Eighteen changes to a minibinder against a phage tail assembly proteinThe surface that the binder covers on this target, the phage tail assembly protein from Acetobacter fabarum, is mostly helical, with a few loop residues at its margins. Oily aromatic and aliphatic side chains are mixed there with acidic and basic ones, so a partner can offer both greasy contact and matched charge. The chain studied may be one domain of the protein, and the binder is a minibinder of 78 residues. Structures and binding effects alike are computed, the effects by scoring modelled interfaces, and nothing here is measured.

Target sequence: EENARRKQDEEPECPESLILLFTPPIEAVNQSFSEIALREPVVSERRKYKATESRGSFADFLQAEIDLVSAISGWPMAAVLKMPISKFAKGADYLTGFFMTGHQTGNPSQPI
Starting binder sequence: GPIDHLEDLEEEIMSQPVENKPRYREIAAEFERRERAIREAARRGEISEDEARERLALLKGKFGRKVLVLLDEIARAQ

In silico complex, binder last:
């Protein structure tokens, strides 16, 4: 008799959310934004980000990261541009971490 | 808005009081170490040229974000 439970890797390294809170809320476009939710980018989002790679300037990468945060969170660009820099950096680090191998500690093993 | 170019970020740091430059040098030294490691791994064939290029691009973005955070901390300490 077999249990329905899969053994191994029961803590999936699949996407987990990053939630950042804003106190006071970010005000933009007549809305308040107190929480941003980010998740692992899908293939098309990674491909779009990678397209800026060959241009090489920091401004191009920064814009690509701003675009990625906006697209994944659903926040309008105006709200993303008002994020405190430290919180933006944490979100961008989280998202671009999926573009490197081993985005989760302890479970690297992926072929690139 | 934020500084758009890496050269502009570096120039802004170099215009700060001298006591703030050691923190920048620490960040820059870590970036240089990681850059060398990536280039050496490619030279040894441990990663492909395309993989090295991708890692260097991500490293450049991470370095820029660290410098932006430093500049923000300096501005808030004023």
């Amino acid at each position: 008799e077999e249990n329905a439970r899969r053994k191994q890797d029961e803590e999936p390294e699949c996407p987990e959310s990053l939630i950042l809170l804003f106190t006071p809320p970010i005000e933009a476009v007549n809305q308040s934004f107190s929480e941003i939710a980010l998740r692992e980018p899908v293939v098309s989002e990674r491909r779009k980000y990678k397209a800026t790679e060959s241009r090489g300037s920091f401004a191009d990468f920064l814009q690509a990261e701003i675009d990625l945060v906006s697209a994944i969170s659903g926040w309008p660009m105006a709200a993303v541009l008002k994020m405190p820099i430290s919180k933006f950096a944490k979100g961008a680090d989280y998202l671009t971490g999926f573009f490197m191998t081993g985005h989760q500690t302890g479970n690297p093993s992926q072929p690139i | 808005g934020p500084i758009d170019h890496l050269e502009d970020l570096e120039e802004e740091i170099m215009s700060q009081p001298v006591e703030n430059k050691p923190r920048y040098r620490e960040i820059a030294a870590e970036f240089e170490r990681r850059e060398r490691a990536i280039r050496e791994a490619a030279r040894r064939g441990e990663i492909s040229e395309d993989e090295a290029r991708e890692r260097l691009a991500l490293l450049k973005g991470k370095f820029g974000r660290k410098v932006l955070v430093l500049l923000d901390e300096i501005a808030r300490a004023q």

In the starting model, the binder's third helix carries most of the interface. Its L58 lies against the target's Y49, T96, F99 and M100, its R65 forms salt bridges with the target's E65 and D93, and its E54 does the same with the target's R46 and K50. The binder's N-terminal loop and first helix add L6 and L9, both against the target's F58.

The first round makes A57->I + L58->Y, neighbouring mutations on the binder's third helix. A57 is a small residue against the target's E53 and F61, while L58 fills an oily patch made by Y49, T96, F99 and M100. For the A57->I + L58->Y variant, the predicted strength of binding shrinks, and the starting design stands. The model does not place the new side chains reliably, so their contacts cannot be read. The added bulk may fit poorly here, though the pair does not show which mutation matters.

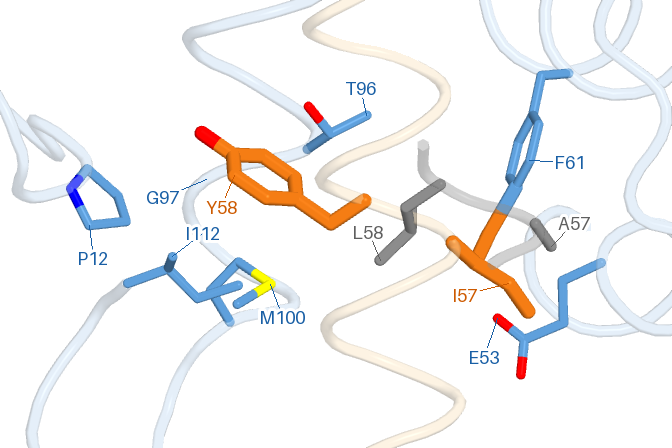
A57->I + L58->Y near the target's E53, F61, T96 and M100, with the old side chains gray, the new ones orange and the target's residues blue. The close-ups each come from a single predicted structure, whose polar contacts are dashed; only those that persist from model to model count as bonds in the text.

The next round tests H5->R in the N-terminal loop, where H5 only grazes the target's F58. With H5->R, the hold of the binder on the target is predicted to be about the same, and the mutation is not carried forward. The position of R5 is uncertain in the model. A residue with so little contact probably has little to lose.

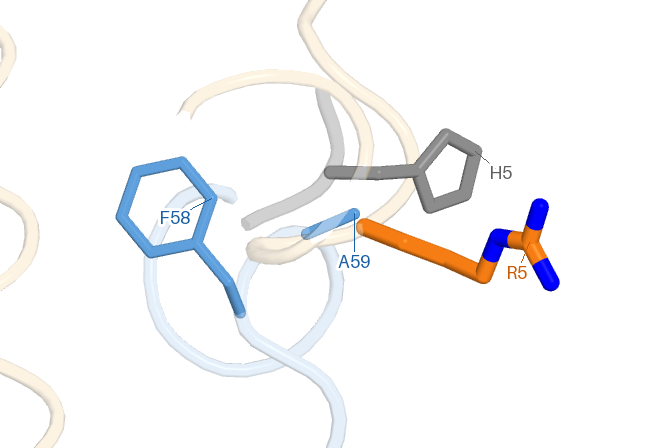
H5->R near the target's F58 and A59.

L58->G + R65->I then changes two major contact residues of the third helix. L58 covers the oily patch described above; R65 pairs with the acids E65 and D93 and hydrogen-bonds to T96. When L58->G + R65->I is applied, contact with the target should weaken, according to the prediction, so the starting design remains the best. Neither new residue is placed with confidence. The pair removes a large oily side chain and a positive charge facing two acids, and either loss could plausibly contribute.

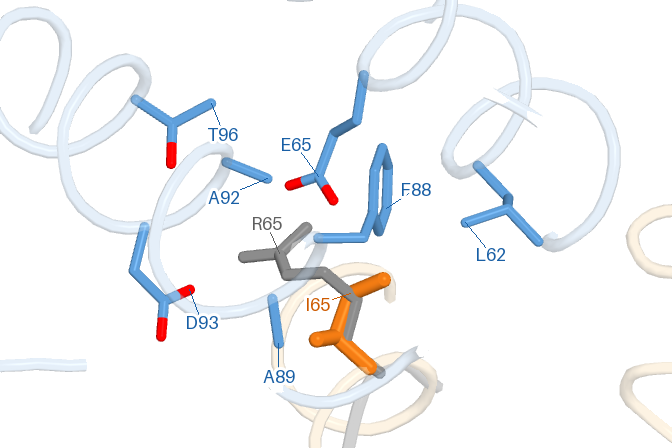
R65->I near the target's E65, F88, A92 and D93.

I3->L + L6->V exchanges one oily residue for another at two places in the N-terminal loop. I3 just brushes the target's F58, and L6 lies against the same residue. It seems that the I3->L + L6->V variant is predicted to bind the target more strongly than the best design so far, and both mutations are carried forward. L3 now reaches I66, L81, I85 and F88, while V6 rests on L62. The binder's F63 moves onto F58, and R65 gives up its hydrogen bond to T96. The wider oily contact of L3 is a likely contributor.

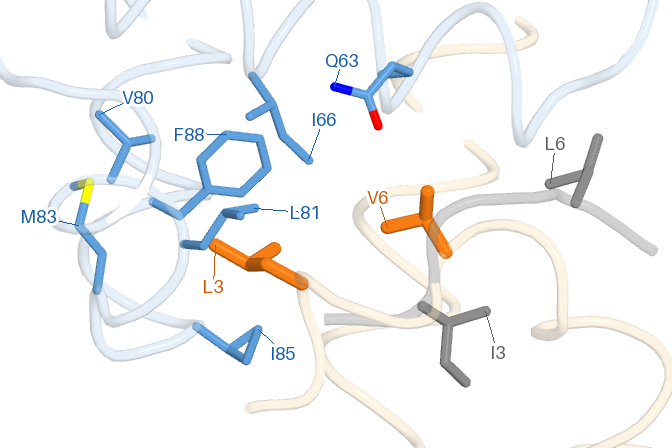
I3->L + L6->V near the target's I66, L81, I85 and F88, with the old binder laid onto the new pose.

The following round combines E54->R + K62->Y. In the best design so far, E54 forms a salt bridge with the target's R46, and K62 has no lasting contact. On the matter of E54->R + K62->Y, predicted binding is roughly unaffected, and the pair is set aside. R54 now sits near the like charge of R46, but it also lies against E53 and hydrogen-bonds to T101 and to the backbone of F99; Y62 merely grazes D93. The new contacts, including one with an opposite charge, may offset the lost salt bridge.

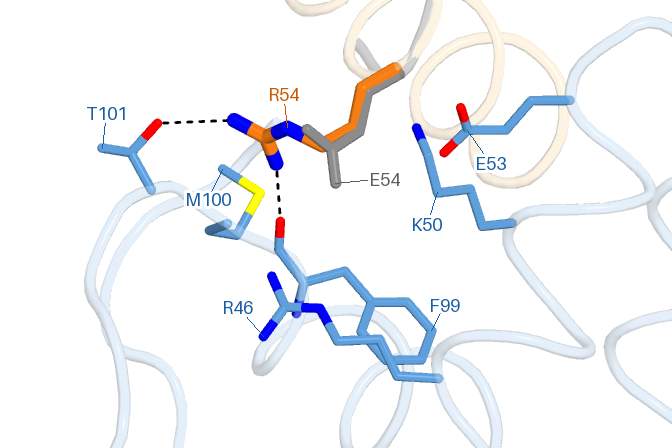
E54->R near the target's R46, K50, E53 and T101.

E10->K + F63->S alters two binder residues, one on the first helix and one on the third, that both lie against the target's F58. The first mutation reverses a charge, and the second replaces an aromatic ring with a small polar group. For the E10->K + F63->S variant, the predicted strength of binding shrinks greatly, and the best design so far is kept. The new side chains have no dependable placement. Losing the aromatic partner of F58 may be part of the cost, but the two mutations are not separated.

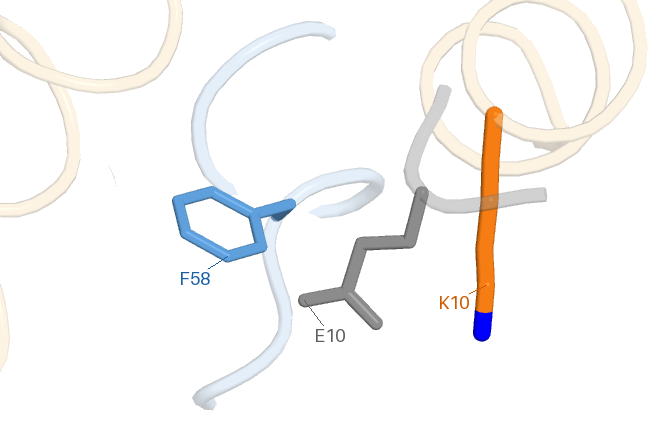
E10->K near the target's F58.

L3->M + E51->D is a gentler pair on paper. L3, in the loop, touches I66, L81, I85 and F88, and methionine is also oily; E51, on the third helix, grazes T101, and aspartate keeps its charge on a shorter side chain. With L3->M + E51->D, the hold of the binder on the target is predicted to loosen, and neither mutation is kept. The model gives no reliable contacts for M3 or D51, so the reason stays open.

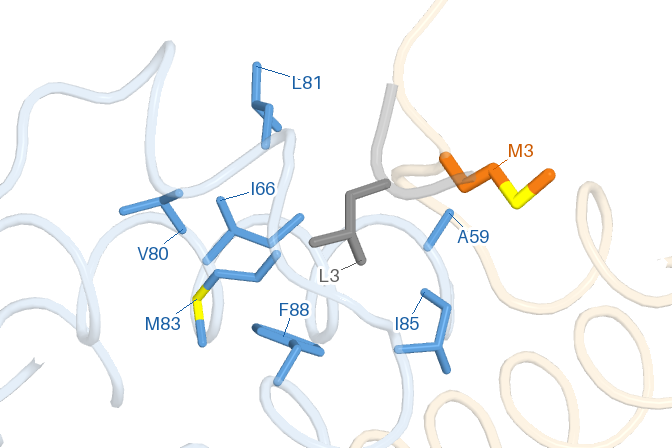
L3->M near the target's I66, L81, I85 and F88, with the variant laid onto the earlier design's pose.

A57->G returns to the small residue against the target's E53 and F61, this time alone. Glycine removes the methyl group, and it also generally makes a helix more flexible. When A57->G is applied, contact with the target should strengthen greatly, by the prediction, and G57 joins the best design so far. It only skims Y49 and F61, while the neighbouring E54 comes near the like charge of the target's E53. These contacts do not account for the size of the gain; relief from crowding is one possible inference.

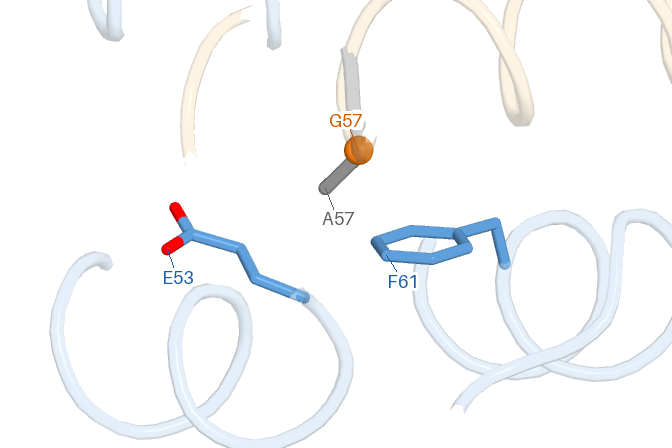
A57->G near the target's E53 and F61.

P2->R places a long, positively charged side chain in the N-terminal loop, where P2 lies against the target's I85. It seems that the P2->R variant is predicted to bind the target far less strongly than the best design so far, which therefore stands. R2 still touches I85, but E54 loses its salt bridge with K50 and its hydrogen bond to T101, and moves away from E53. A charged group is probably a poor match for oily I85.

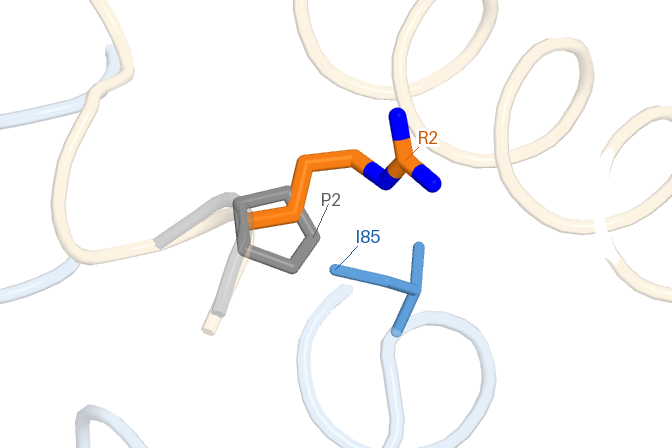
P2->R near the target's I85.

P2->R + D4->A repeats that mutation and also removes the acid of D4, which slightly touches the target's L81. On the matter of P2->R + D4->A, predicted binding suffers badly, and the pair is dropped. Neither R2 nor A4 keeps a steady contact, L3 comes off I85, and E54 again loses its hydrogen bond to T101. Since P2->R alone is also predicted to be very costly, no separate effect can be assigned to D4->A.

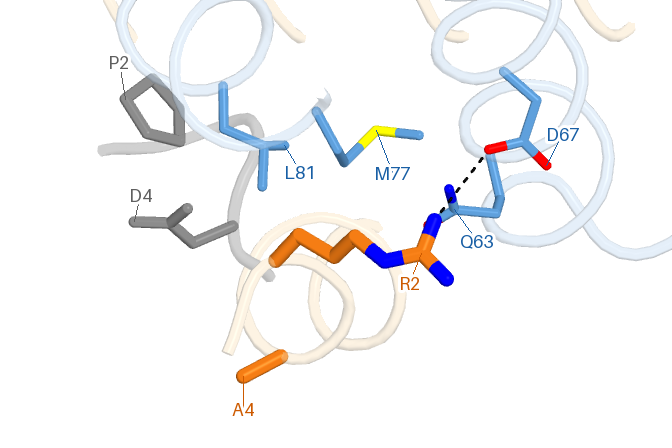
P2->R + D4->A near the target's Q63, D67, M77 and L81, with the old binder laid onto the new pose.

P2->R + L58->I joins the same loop mutation to a change of shape on the third helix, where L58 lies against Y49, F99 and M100. For the P2->R + L58->I variant, the predicted strength of binding shrinks, though less severely than with P2->R alone, and the best design so far is unchanged. R2 touches I85, I58 keeps only M100, and E54 loses its hydrogen bond to T101. P2->R could explain the loss by itself, so the effect of I58 stays unresolved.

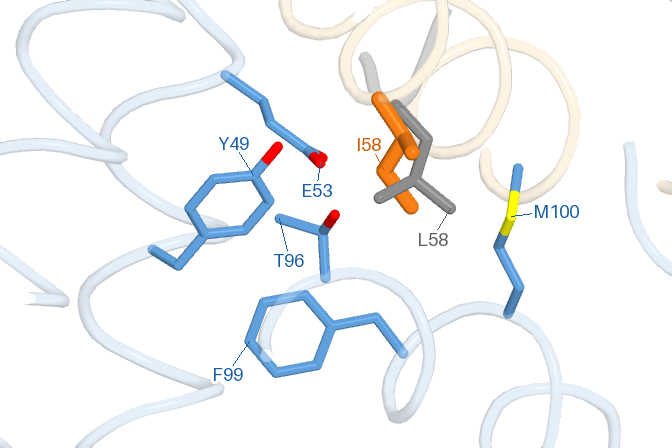
L58->I near the target's Y49, T96, F99 and M100.

P2->Q + E51->K puts an uncharged polar residue against I85 and reverses the charge of E51, which lies against T101. With P2->Q + E51->K, the hold of the binder on the target is predicted to loosen greatly, and both mutations are discarded. Q2 still meets I85, but K51 has no lasting contact and E54 loses its hydrogen bond to T101. V6 gains A59, and R65 gains a hydrogen bond to T96, evidently without making up the difference. The polarity of Q2 may suit I85 poorly, but the pair leaves the cause divided.

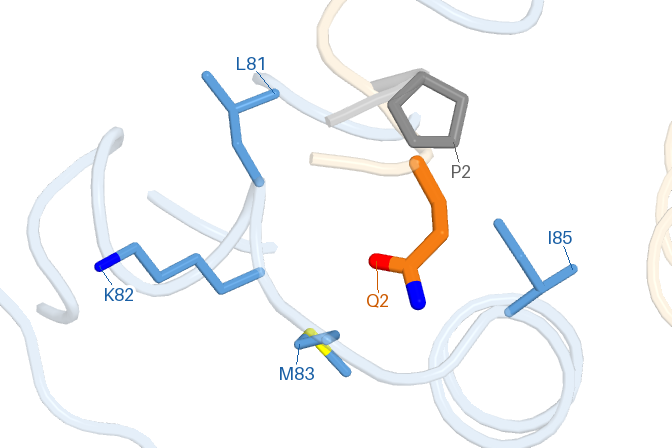
P2->Q near the target's L81, K82, M83 and I85.

G61->V + G64->L fills in two glycines on the third helix. G61 skims the target's F61, L62 and E65, and G64 skims F58 and L62. Larger oily groups could add contact or get in the way. When G61->V + G64->L is applied, contact with the target should weaken greatly, on the model's account, and the glycines stay. The new side chains cannot be placed reliably. Crowding is the likely inference, since both glycines already sit close to the target.

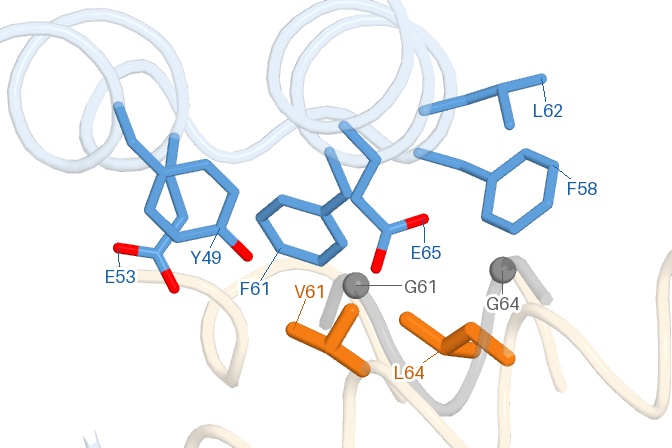
G61->V + G64->L near the target's F58, F61, L62 and E65.

R53->I replaces a positive residue on the third helix that lies against the target's E53. It seems that the R53->I variant is predicted to bind the target far less strongly than the best design so far, and R53 is retained. I53 still lies against E53, so the contact itself survives. What is gone is the positive charge beside an acid, which probably matters.

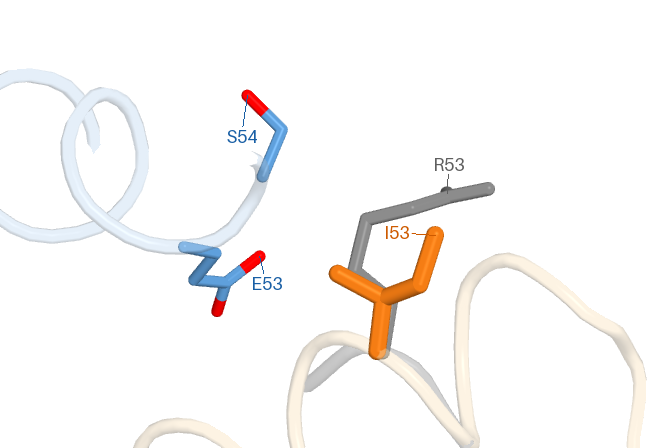
R53->I near the target's E53 and S54.

R65->F tests an aromatic residue in place of the arginine that pairs with E65 and D93 and lies along A89 and A92. On the matter of R65->F, predicted binding suffers badly, and R65 remains. The model gives F65 no trustworthy position. An oily ring cannot replace a positive charge between two acids, which is the likely reason.

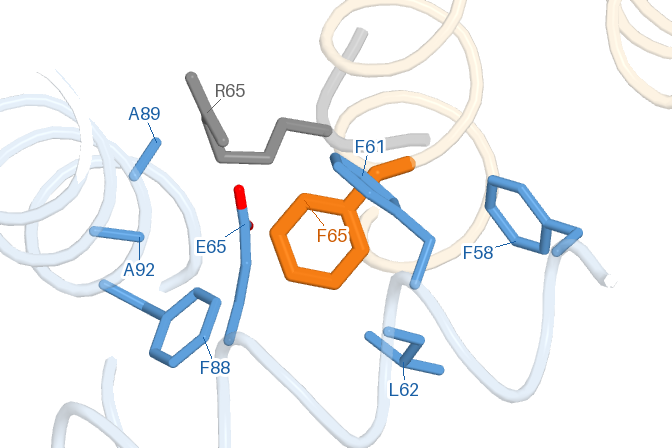
R65->F near the target's E65, F88, A89 and A92.

P2->V + V69->S revisits the loop position with an oily residue and makes a third-helix position polar. P2 lies against I85, while V69 grazes I85 and A89. For the P2->V + V69->S variant, the predicted strength of binding grows, and both mutations are carried forward. V2 and S69 both rest on I85. V6 gains A59 and R65 gains F88, while L3 gives up I66 and I85. Keeping an oily residue at position 2 probably suits I85, though the share due to S69 is unknown.

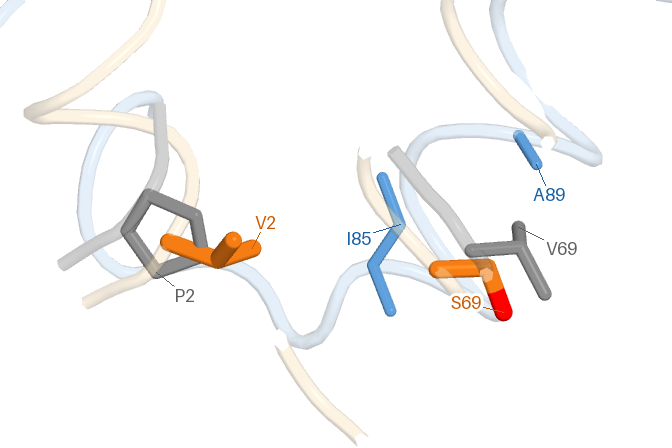
P2->V + V69->S near the target's I85 and A89.

K21->R is a mutation on the second helix that preserves charge at a residue with no lasting target contact. With K21->R, the hold of the binder on the target is predicted to loosen greatly, so K21 stays. R21 makes no steady contact either. Elsewhere K62 gains I112 and F63 gains F58, while V6 loses A59. These shifts do not explain so large a loss.

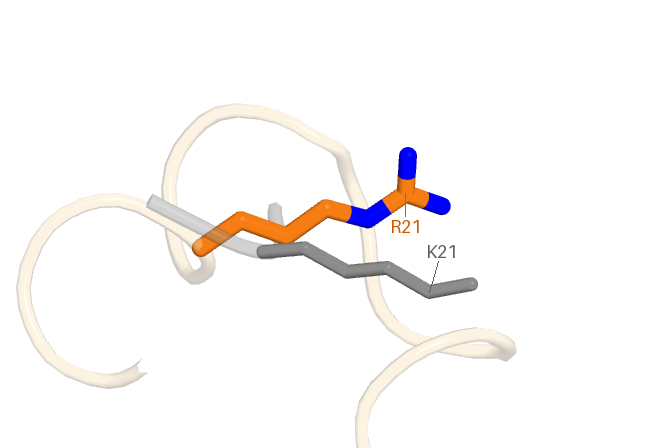
K21->R on the binder, with no target residue close enough to be drawn.

G1->S + E10->I changes the first residue, which grazes the target's L81, and a first-helix acid that now has no steady contact. When G1->S + E10->I is applied, contact with the target should weaken greatly, as modelled, and the pair is rejected. S1 still grazes L81, and I10 touches nothing lasting. F63 gains F58, but V6 loses A59, E51 loses T101 and L68 loses L62. The contacts do not show which mutation is responsible.

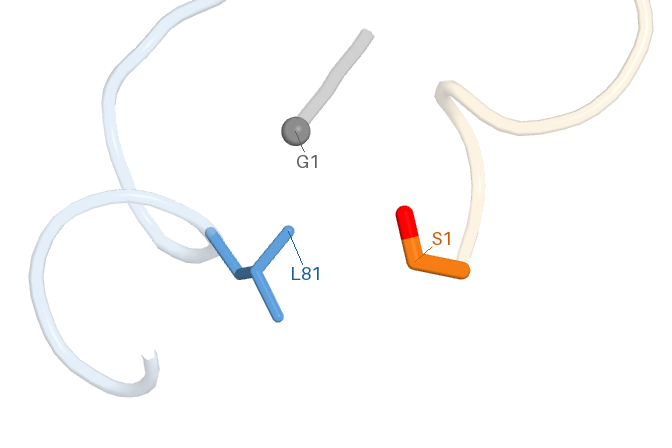
G1->S near the target's L81, with the old binder laid onto the new pose.

The overall best design therefore carries P2->V, I3->L, L6->V, A57->G and V69->S, and is predicted to bind far more strongly than the starting design.

Final binder sequence: GVLDHVEDLEEEIMSQPVENKPRYREIAAEFERRERAIREAARRGEISEDEARERLGLLKGKFGRKVLSLLDEIARAQ

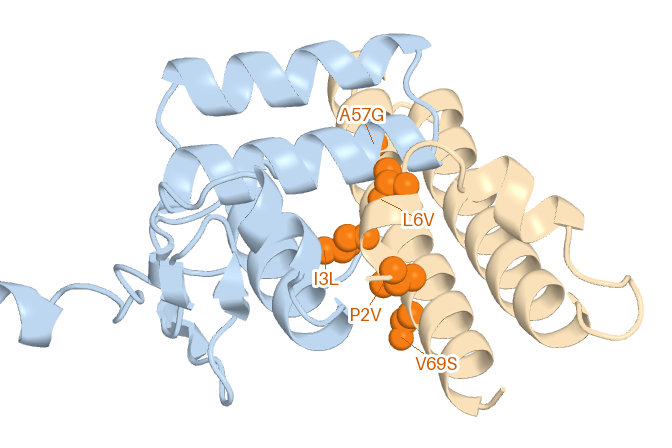
The whole final complex, with the target pale blue, the binder pale orange and the side chains that differ from the start shown as orange spheres.

Taken together, the predictions favor a third helix that combines charge, grease and small residues. Position 65 wants a positive side chain for the target's E65 and D93, and position 53 wants one beside E53; replacing either arginine alone with an oily residue is predicted to be very costly. Leucine at 58 suits the patch of Y49, T96, F99, M100 and I112, and tyrosine, glycine and isoleucine bring no gain there, although each was tried only with a second mutation. An acid at 54 can pair with R46 and K50, yet its reversal alongside K62->Y costs little, so that preference is weak.

Small size is favored at 57, where glycine is the clearest single improvement, and probably at 61 and 64. In the N-terminal loop, the predictions favor oily residues: valine at 2 against I85, leucine at 3 against L81 and F88, and valine at 6 near A59 and L62. Charge at position 2 is best avoided, and glutamine there also looks doubtful. K21 is best left alone, for reasons the contacts do not reveal. Whether any of these designs really binds remains unknown.